# A nanobody against a CdiI immunity protein domain

Let's begin with the surface the binder covers: a mostly helical face that runs into a loop near the end of the chain, with leucines and lysines lying side by side. It belongs to our target, a CdiI immunity protein domain-containing protein from Cytophagia.

Here is the target: MNNSFDNLRVVFNIFSEEYDLTLDQNLGSLELSIKEGYIDELQLKKEIKQALEDPEFQWLDFAIENRLIVYNKANYNNESIKQYFLSLICEFLKVD

And here is the starting nanobody: QVQLVESGGGLVQAGGSLRLSCTASGYISIILRMAWYRQAPGKERELVAAISISGSTDYADSVKGRFTISRDNTKNTVSLQMDSLKPEDTAVYYCNAVLLDLDTLDPLDFWGQGTQVTVSS

Here is the predicted structure of the unmutated complex.
Amino acid sequence: MNNSFDNLRVVFNIFSEEYDLTLDQNLGSLELSIKEGYIDELQLKKEIKQALEDPEFQWLDFAIENRLIVYNKANYNNESIKQYFLSLICEFLKVD
Amino acid sequence: QVQLVESGGGLVQAGGSLRLSCTASGYISIILRMAWYRQAPGKERELVAAISISGSTDYADSVKGRFTISRDNTKNTVSLQMDSLKPEDTAVYYCNAVLLDLDTLDPLDFWGQGTQVTVSS
């Protein structure tokens, strides 16, 4: 039933702490996923804008649900996940 | 519009300290990153220190252990504490902020006008 944010869910999973990958490796996976069509970049941008503009968006629940955060969940909250995600956006945009 | 207002530059003897400050003002969206760059005469502008919205820091090798960047997200202010200054640190120091355009999700770079730091021997 939950089809909203389908592309953002893939992005969160790419950066999952479970993979024990470097930031550069995860950024490379994101770039490849967009290039190969597993992520719709235009729709992803709309999803990101929607999440950032929604004051009720549950960043922590979304991160847990999509396995960005698996360990030490008590160390995080909605604001810390949002800030971490924004840092990833900053790094990805500079690759171009 | 966004403006970066810098302060704290000046003349100091080697071994001394300075604290640079930069405040972003205007219609501020989300600031993803704030940084200090420097440019000495005849050289290319180089990164000195950067700090992300999550608090992660990055430093040029030449300043590690001597310079400390810090950020106050509630005031949109970045500071650079510069200790144990050397004549080689002489440069114009520029504040940089990268903002997120929420309509396009493109980065927007803003730069201060620069502040002179001169370290005498």

Residues are numbered sequentially, with no antibody scheme. Every structure and effect we discuss comes from a model, plausible but untested by experiment. Each design makes one swap in the best binder so far, the template, and is compared with it.

## Phenylalanine in place of Leu102

We first put phenylalanine in place of Leu102, in the binder's CDR3, and computed binding goes down. The leucine only grazes the target's Lys49 and Leu52, and with the ring the model cannot place the binder reliably. Such light contacts hardly explain the loss. We keep leucine.

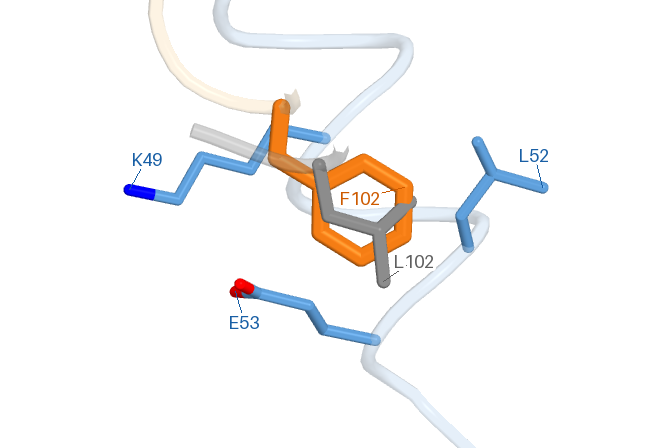
Phenylalanine (new, orange) in place of Leu102 (old, gray), with the target's Lys49, Leu52 and Glu53 in blue. In every panel, a dashed line is a polar contact in that particular model; the text follows the consensus of the predictions, so the two can differ.

## Tryptophan in place of Ile30

In CDR1, tryptophan in place of Ile30 leaves predicted binding about the same. Isoleucine rests against the target's Leu86, while tryptophan also reaches Leu52 and Lys82, and the binder's Val98 now meets the target's Val95. Touching more of the target brings no evident benefit, so isoleucine stays.

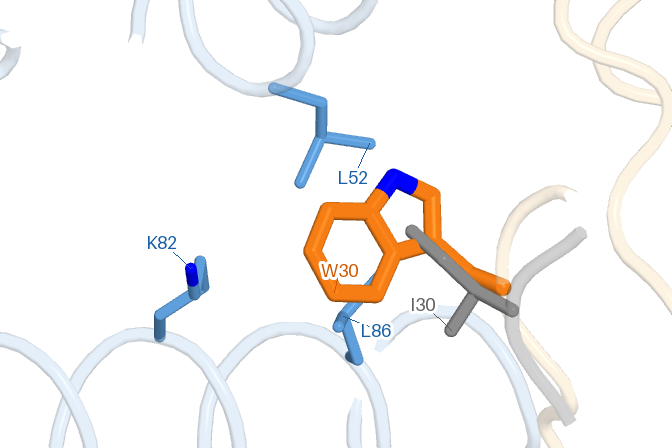
Tryptophan in place of Ile30, with the target's Leu52, Lys82 and Leu86.

## Aspartate in place of Leu32

Aspartate in place of Leu32, also in CDR1, is predicted to weaken binding. Leucine lies against the target's Leu86 and Cys90, and with aspartate the binder's position becomes uncertain. Burying a charge against nonpolar residues means giving up water for little return, which is the likely cost.

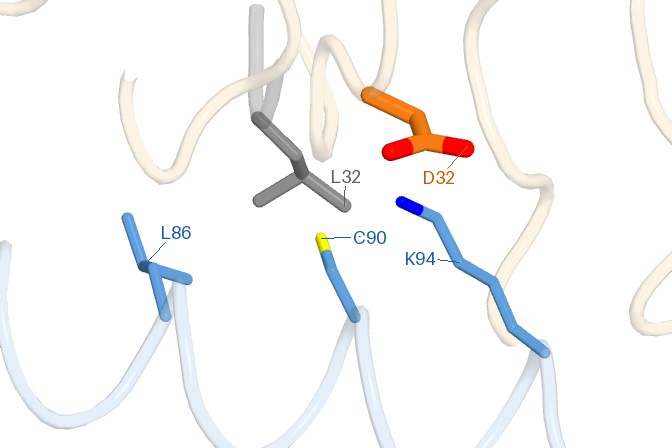
Aspartate in place of Leu32, with the target's Leu86, Cys90 and Lys94.

## Glutamate in place of Pro107

With glutamate in place of Pro107, in CDR3, the design ranks worse. Proline sits against the target's Leu93, whereas the variant yields no dependable complex. A long, charged side chain may fit poorly in that spot, and proline remains in the template.

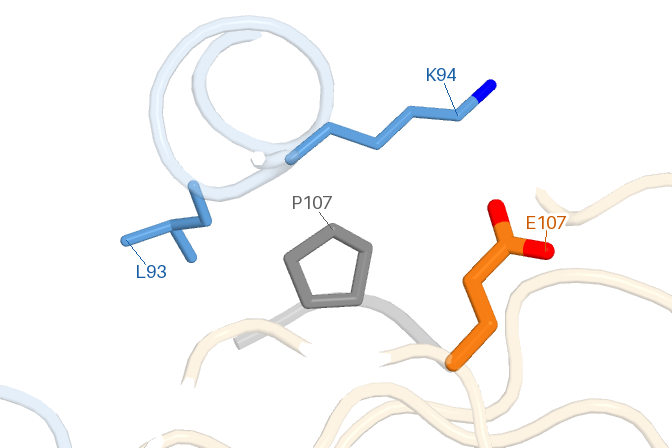
Glutamate in place of Pro107, with the target's Leu93 and Lys94.

## Glutamate in place of Leu32

Next comes glutamate in place of Leu32, and the predicted effect is negative. Again the model is unsure where the binder belongs. Glutamate reaches one carbon further than aspartate, but it still seems a poor substitute for leucine against the target's Leu86 and Cys90.

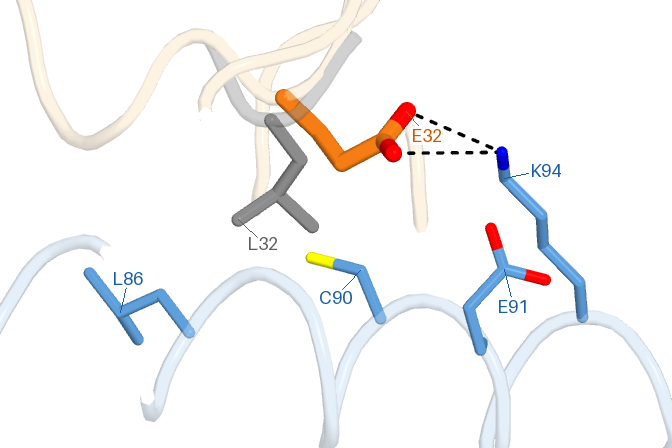
Glutamate in place of Leu32, with the target's Leu86, Cys90, Glu91 and Lys94.

## Tyrosine in place of Ile53

In CDR2, tyrosine in place of Ile53 ranks worse. Isoleucine nestles against the target's Gln83, Leu86 and Ser87, spanning about one turn of helix. With tyrosine no convincing arrangement emerges, perhaps because the ring needs more room than this site offers.

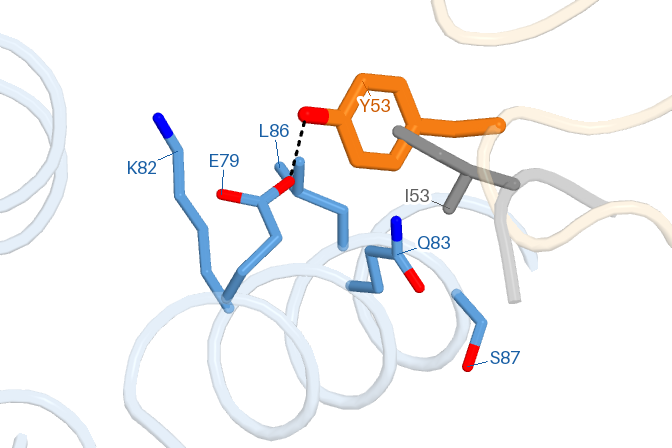
Tyrosine in place of Ile53, with target residues including Gln83, Leu86 and Ser87.

## Glutamate in place of Leu105

Computed binding goes down with glutamate in place of Leu105, in CDR3. Leucine contacts the target's Lys45 and Ile48, and the variant cannot be docked with any certainty. An acid might seem a natural partner for lysine, but a lysine's stem is hydrocarbon, and the site probably needs nonpolar contact.

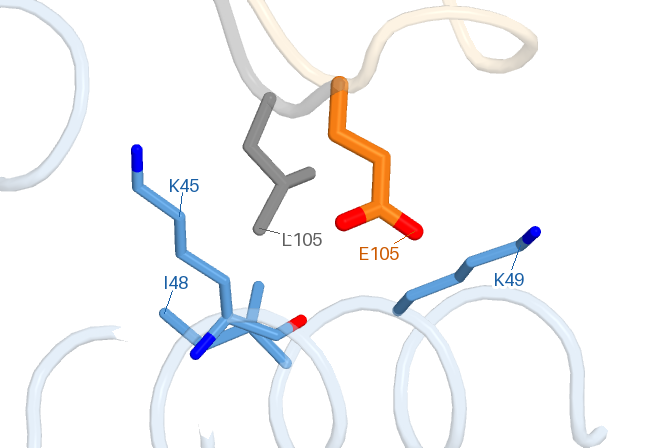
Glutamate in place of Leu105, laid onto the template's pose, with the target's Lys45, Ile48 and Lys49.

## Isoleucine in place of Pro107

Isoleucine in place of Pro107 is predicted to weaken binding. Proline's contact with the target's Leu93 gives way to an unresolved binding mode. Since isoleucine is nonpolar, charge cannot be the whole story at this position; side-chain size or loop shape may matter.

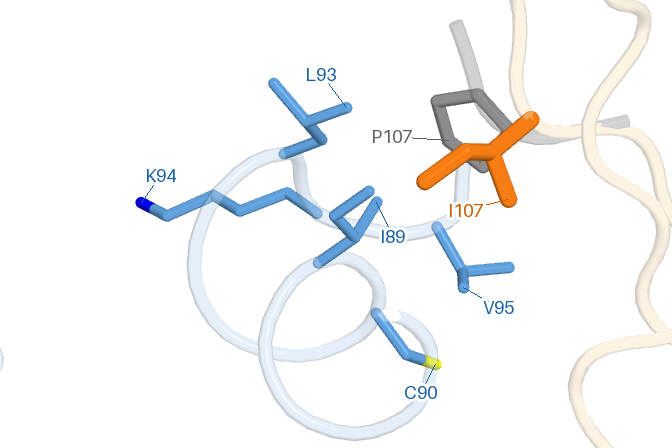
Isoleucine in place of Pro107, with target residues including Cys90, Leu93, Lys94 and Val95.

## Lysine in place of Leu32

Now we have lysine in place of Leu32, and the design ranks worse. The model again settles on no clear placement. Charges of both signs have fared poorly here, which suggests that the target's Leu86 and Cys90 want a hydrophobic partner. The starting nanobody is still our template.

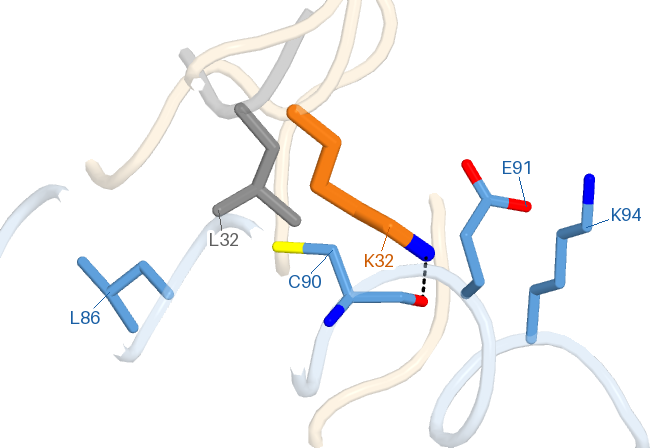
Lysine in place of Leu32, with the target's Leu86, Cys90, Glu91 and Lys94.

## Aspartate in place of Ser54

For aspartate in place of Ser54, in CDR2, the predicted effect is positive. Serine touches the target's Gln83. Aspartate keeps that contact, extends to Ser87 and forms a hydrogen bond with it. These polar neighbors can accommodate a carboxylate, and the new bond plausibly accounts for the gain. This design becomes the template.

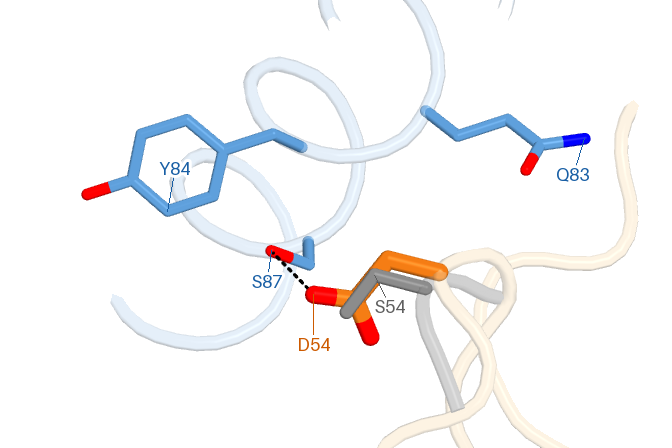
Aspartate in place of Ser54, with the target's Gln83, Tyr84 and Ser87.

## Glycine in place of Leu105

With glycine in place of Leu105, computed binding goes down sharply, and the model finds no trustworthy fit. Glycine has no side chain to lay against the target's Lys45 and Ile48, and it may also loosen the loop. We keep leucine.

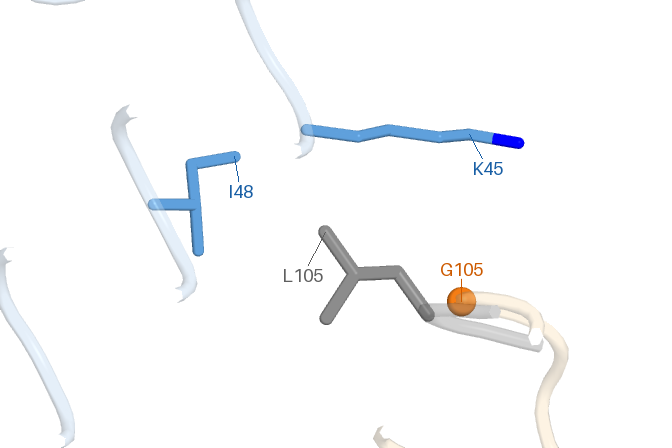
Glycine in place of Leu105, laid onto the template's pose, with the target's Lys45 and Ile48.

## Lysine in place of Thr104

Lysine in place of Thr104, in CDR3, leaves computed binding essentially unchanged. Both residues merely brush the target's Lys45. The side chain probably faces mostly solvent, where an added charge matters little. Threonine stays.

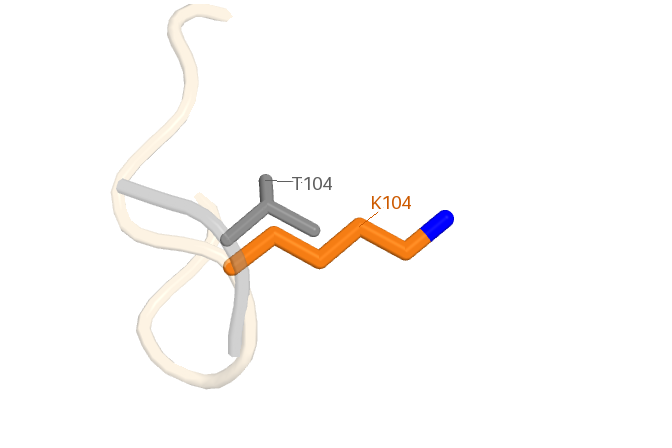
Lysine in place of Thr104, with no target residue near enough to be drawn.

## Isoleucine in place of Leu105

Isoleucine in place of Leu105 is predicted to strengthen binding. It retains leucine's contacts with the target's Lys45 and Ile48 and adds Lys49. Elsewhere, the binder's Asp54 gains contact with the target's Tyr84, and the binder's Val98 with Cys90. The size is the same but the branch point moves, which may seat the whole binder more snugly. We carry isoleucine forward.

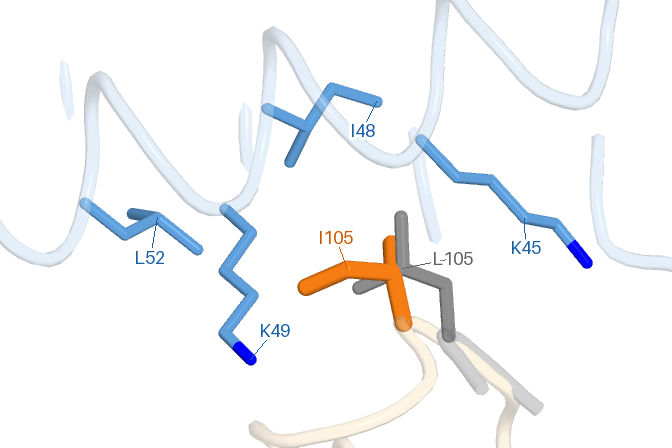
Isoleucine in place of Leu105, with the target's Lys45, Ile48, Lys49 and Leu52.

## Asparagine in place of Asp106

With asparagine in place of Asp106, in CDR3, the design ranks about level. Aspartate's salt bridge to the target's Lys45 becomes a hydrogen bond to the same residue. A neutral polar partner appears to serve about as well as a charged one, and aspartate remains.

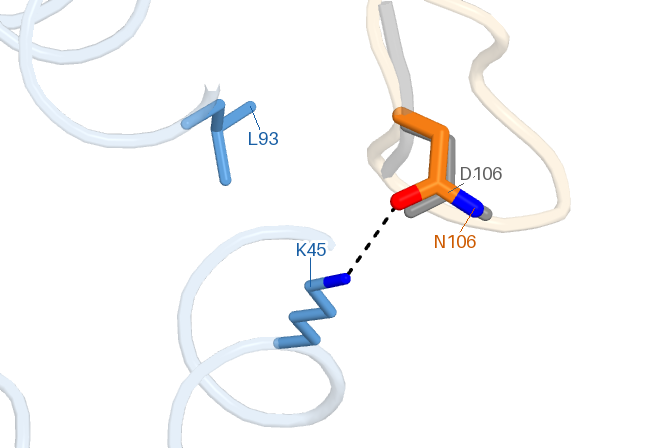
Asparagine in place of Asp106, with the target's Lys45 and Leu93.

## Alanine in place of Pro107

Put alanine in place of Pro107, and computed binding goes up by a large margin. Proline simply leans on the target's Leu93. Alanine contacts Leu93 and Lys94, and its backbone forms hydrogen bonds with the backbones of Leu93 and Val95. The binder's Ile105 also gains Leu93, and its Asp106 gains Val95.

Proline lacks the backbone NH needed to donate a hydrogen bond. Glutamate and isoleucine both have one, yet ranked worse in the earlier template, so the likely advantage is a free NH together with a side chain small enough to let the backbones meet. This is our new template.

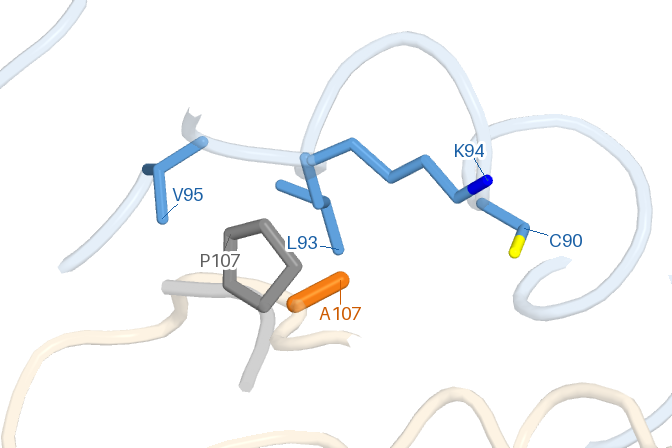
Alanine in place of Pro107, with the target's Cys90, Leu93, Lys94 and Val95.

## Valine in place of Ile53

Valine in place of Ile53 has a roughly neutral predicted effect. It holds the target's Gln83 and Ser87 but loses Leu86. Meanwhile the binder's Ile30 settles against Leu86, and its Asp54 gains a backbone hydrogen bond to Ser87, possibly making up the difference. We retain isoleucine.

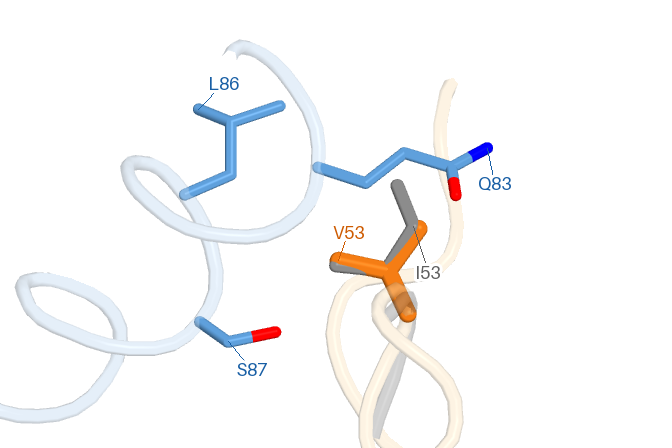
Valine in place of Ile53, with the target's Gln83, Leu86 and Ser87.

## Methionine in place of Ile30

Computed binding hardly moves with methionine in place of Ile30. In this template isoleucine only skims the target's Leu86, and so does methionine, though the binder's Asp54 gains a backbone hydrogen bond to Ser87. As with tryptophan, the position seems permissive, and isoleucine stays.

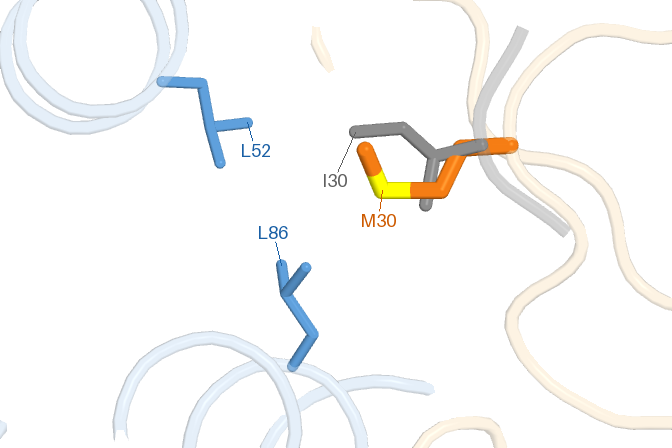
Methionine in place of Ile30, with the target's Leu52 and Leu86.

## Isoleucine in place of Val98

Isoleucine in place of Val98, in CDR3, ranks about the same. Both side chains lie against the target's Cys90 and Lys94. The extra carbon apparently fits but finds no new partner, so we keep valine.

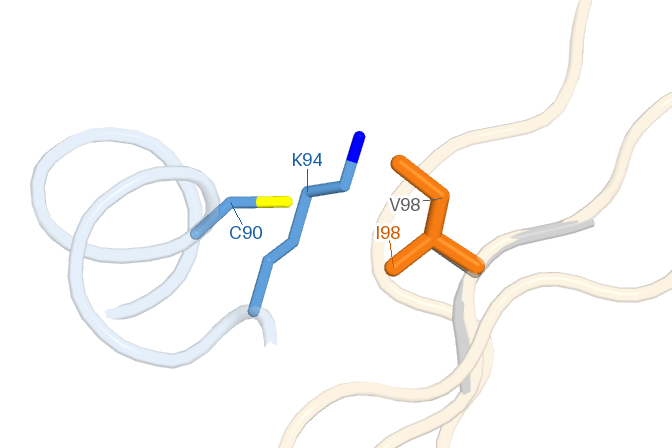
Isoleucine in place of Val98, with the target's Cys90 and Lys94.

## Phenylalanine in place of Ile105

For phenylalanine in place of Ile105, the predicted effect is strongly negative. The ring keeps the target's Lys45, Ile48 and Leu93 but trades Lys49 for Ile89. The binder's Asp106 loses its salt bridge to Lys45 and its contact with Val95, and its Val98 leaves Cys90. New contacts from the binder's Ile30 to Leu86 and its Leu102 to Lys49 do not compensate. The bulky ring probably shifts the loop, and isoleucine stays.

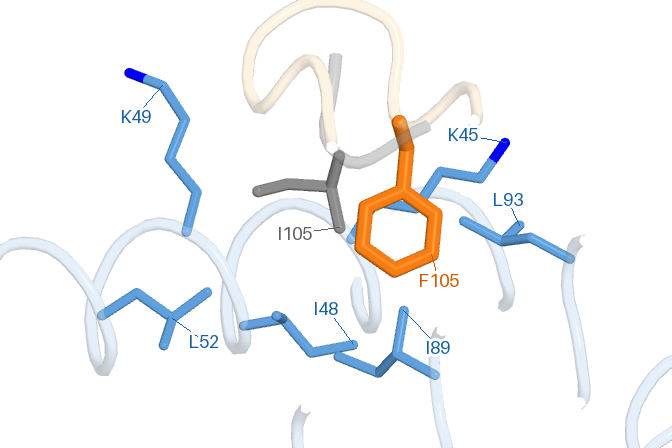
Phenylalanine in place of Ile105, with target residues including Lys45, Ile48, Lys49, Ile89 and Leu93.

## The final design and what this target wants

The best design carries aspartate in place of Ser54, isoleucine in place of Leu105 and alanine in place of Pro107. It ranks far better than the start, and the model is confident about its interface.

Here is its sequence: QVQLVESGGGLVQAGGSLRLSCTASGYISIILRMAWYRQAPGKERELVAAISIDGSTDYADSVKGRFTISRDNTKNTVSLQMDSLKPEDTAVYYCNAVLLDLDTIDALDFWGQGTQVTVSS

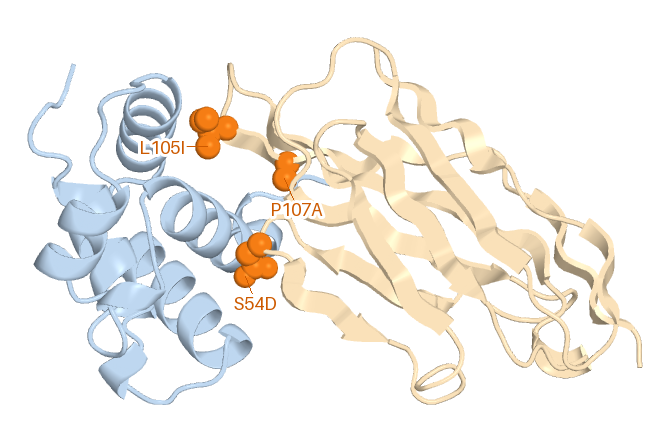
The final complex, with the target in pale blue, the binder in pale orange and the changed side chains as orange spheres.

So what do the predictions favor? At binder position 107, a small residue whose backbone can pair with the target's Leu93 and Val95. At 105, a branched aliphatic side chain, preferably isoleucine, against the target's Lys45, Ile48, Lys49 and Leu93. They favor leucine at 32 over the target's Leu86 and Cys90, isoleucine or valine at 53, and aspartate at 54 bonding to the target's Ser87.

The binder's Asp103, Asp106 and Asp109 pair with the target's Lys49, Lys45 and Lys94, respectively, although only Asp106 is varied here and its charge appears dispensable. Binder positions 30, 98 and 104 tolerate the swaps tried without benefit.

The predictions argue against charge at binder position 32, glutamate or glycine at 105, aromatic rings at 53, 102 and 105, and proline or larger side chains at 107.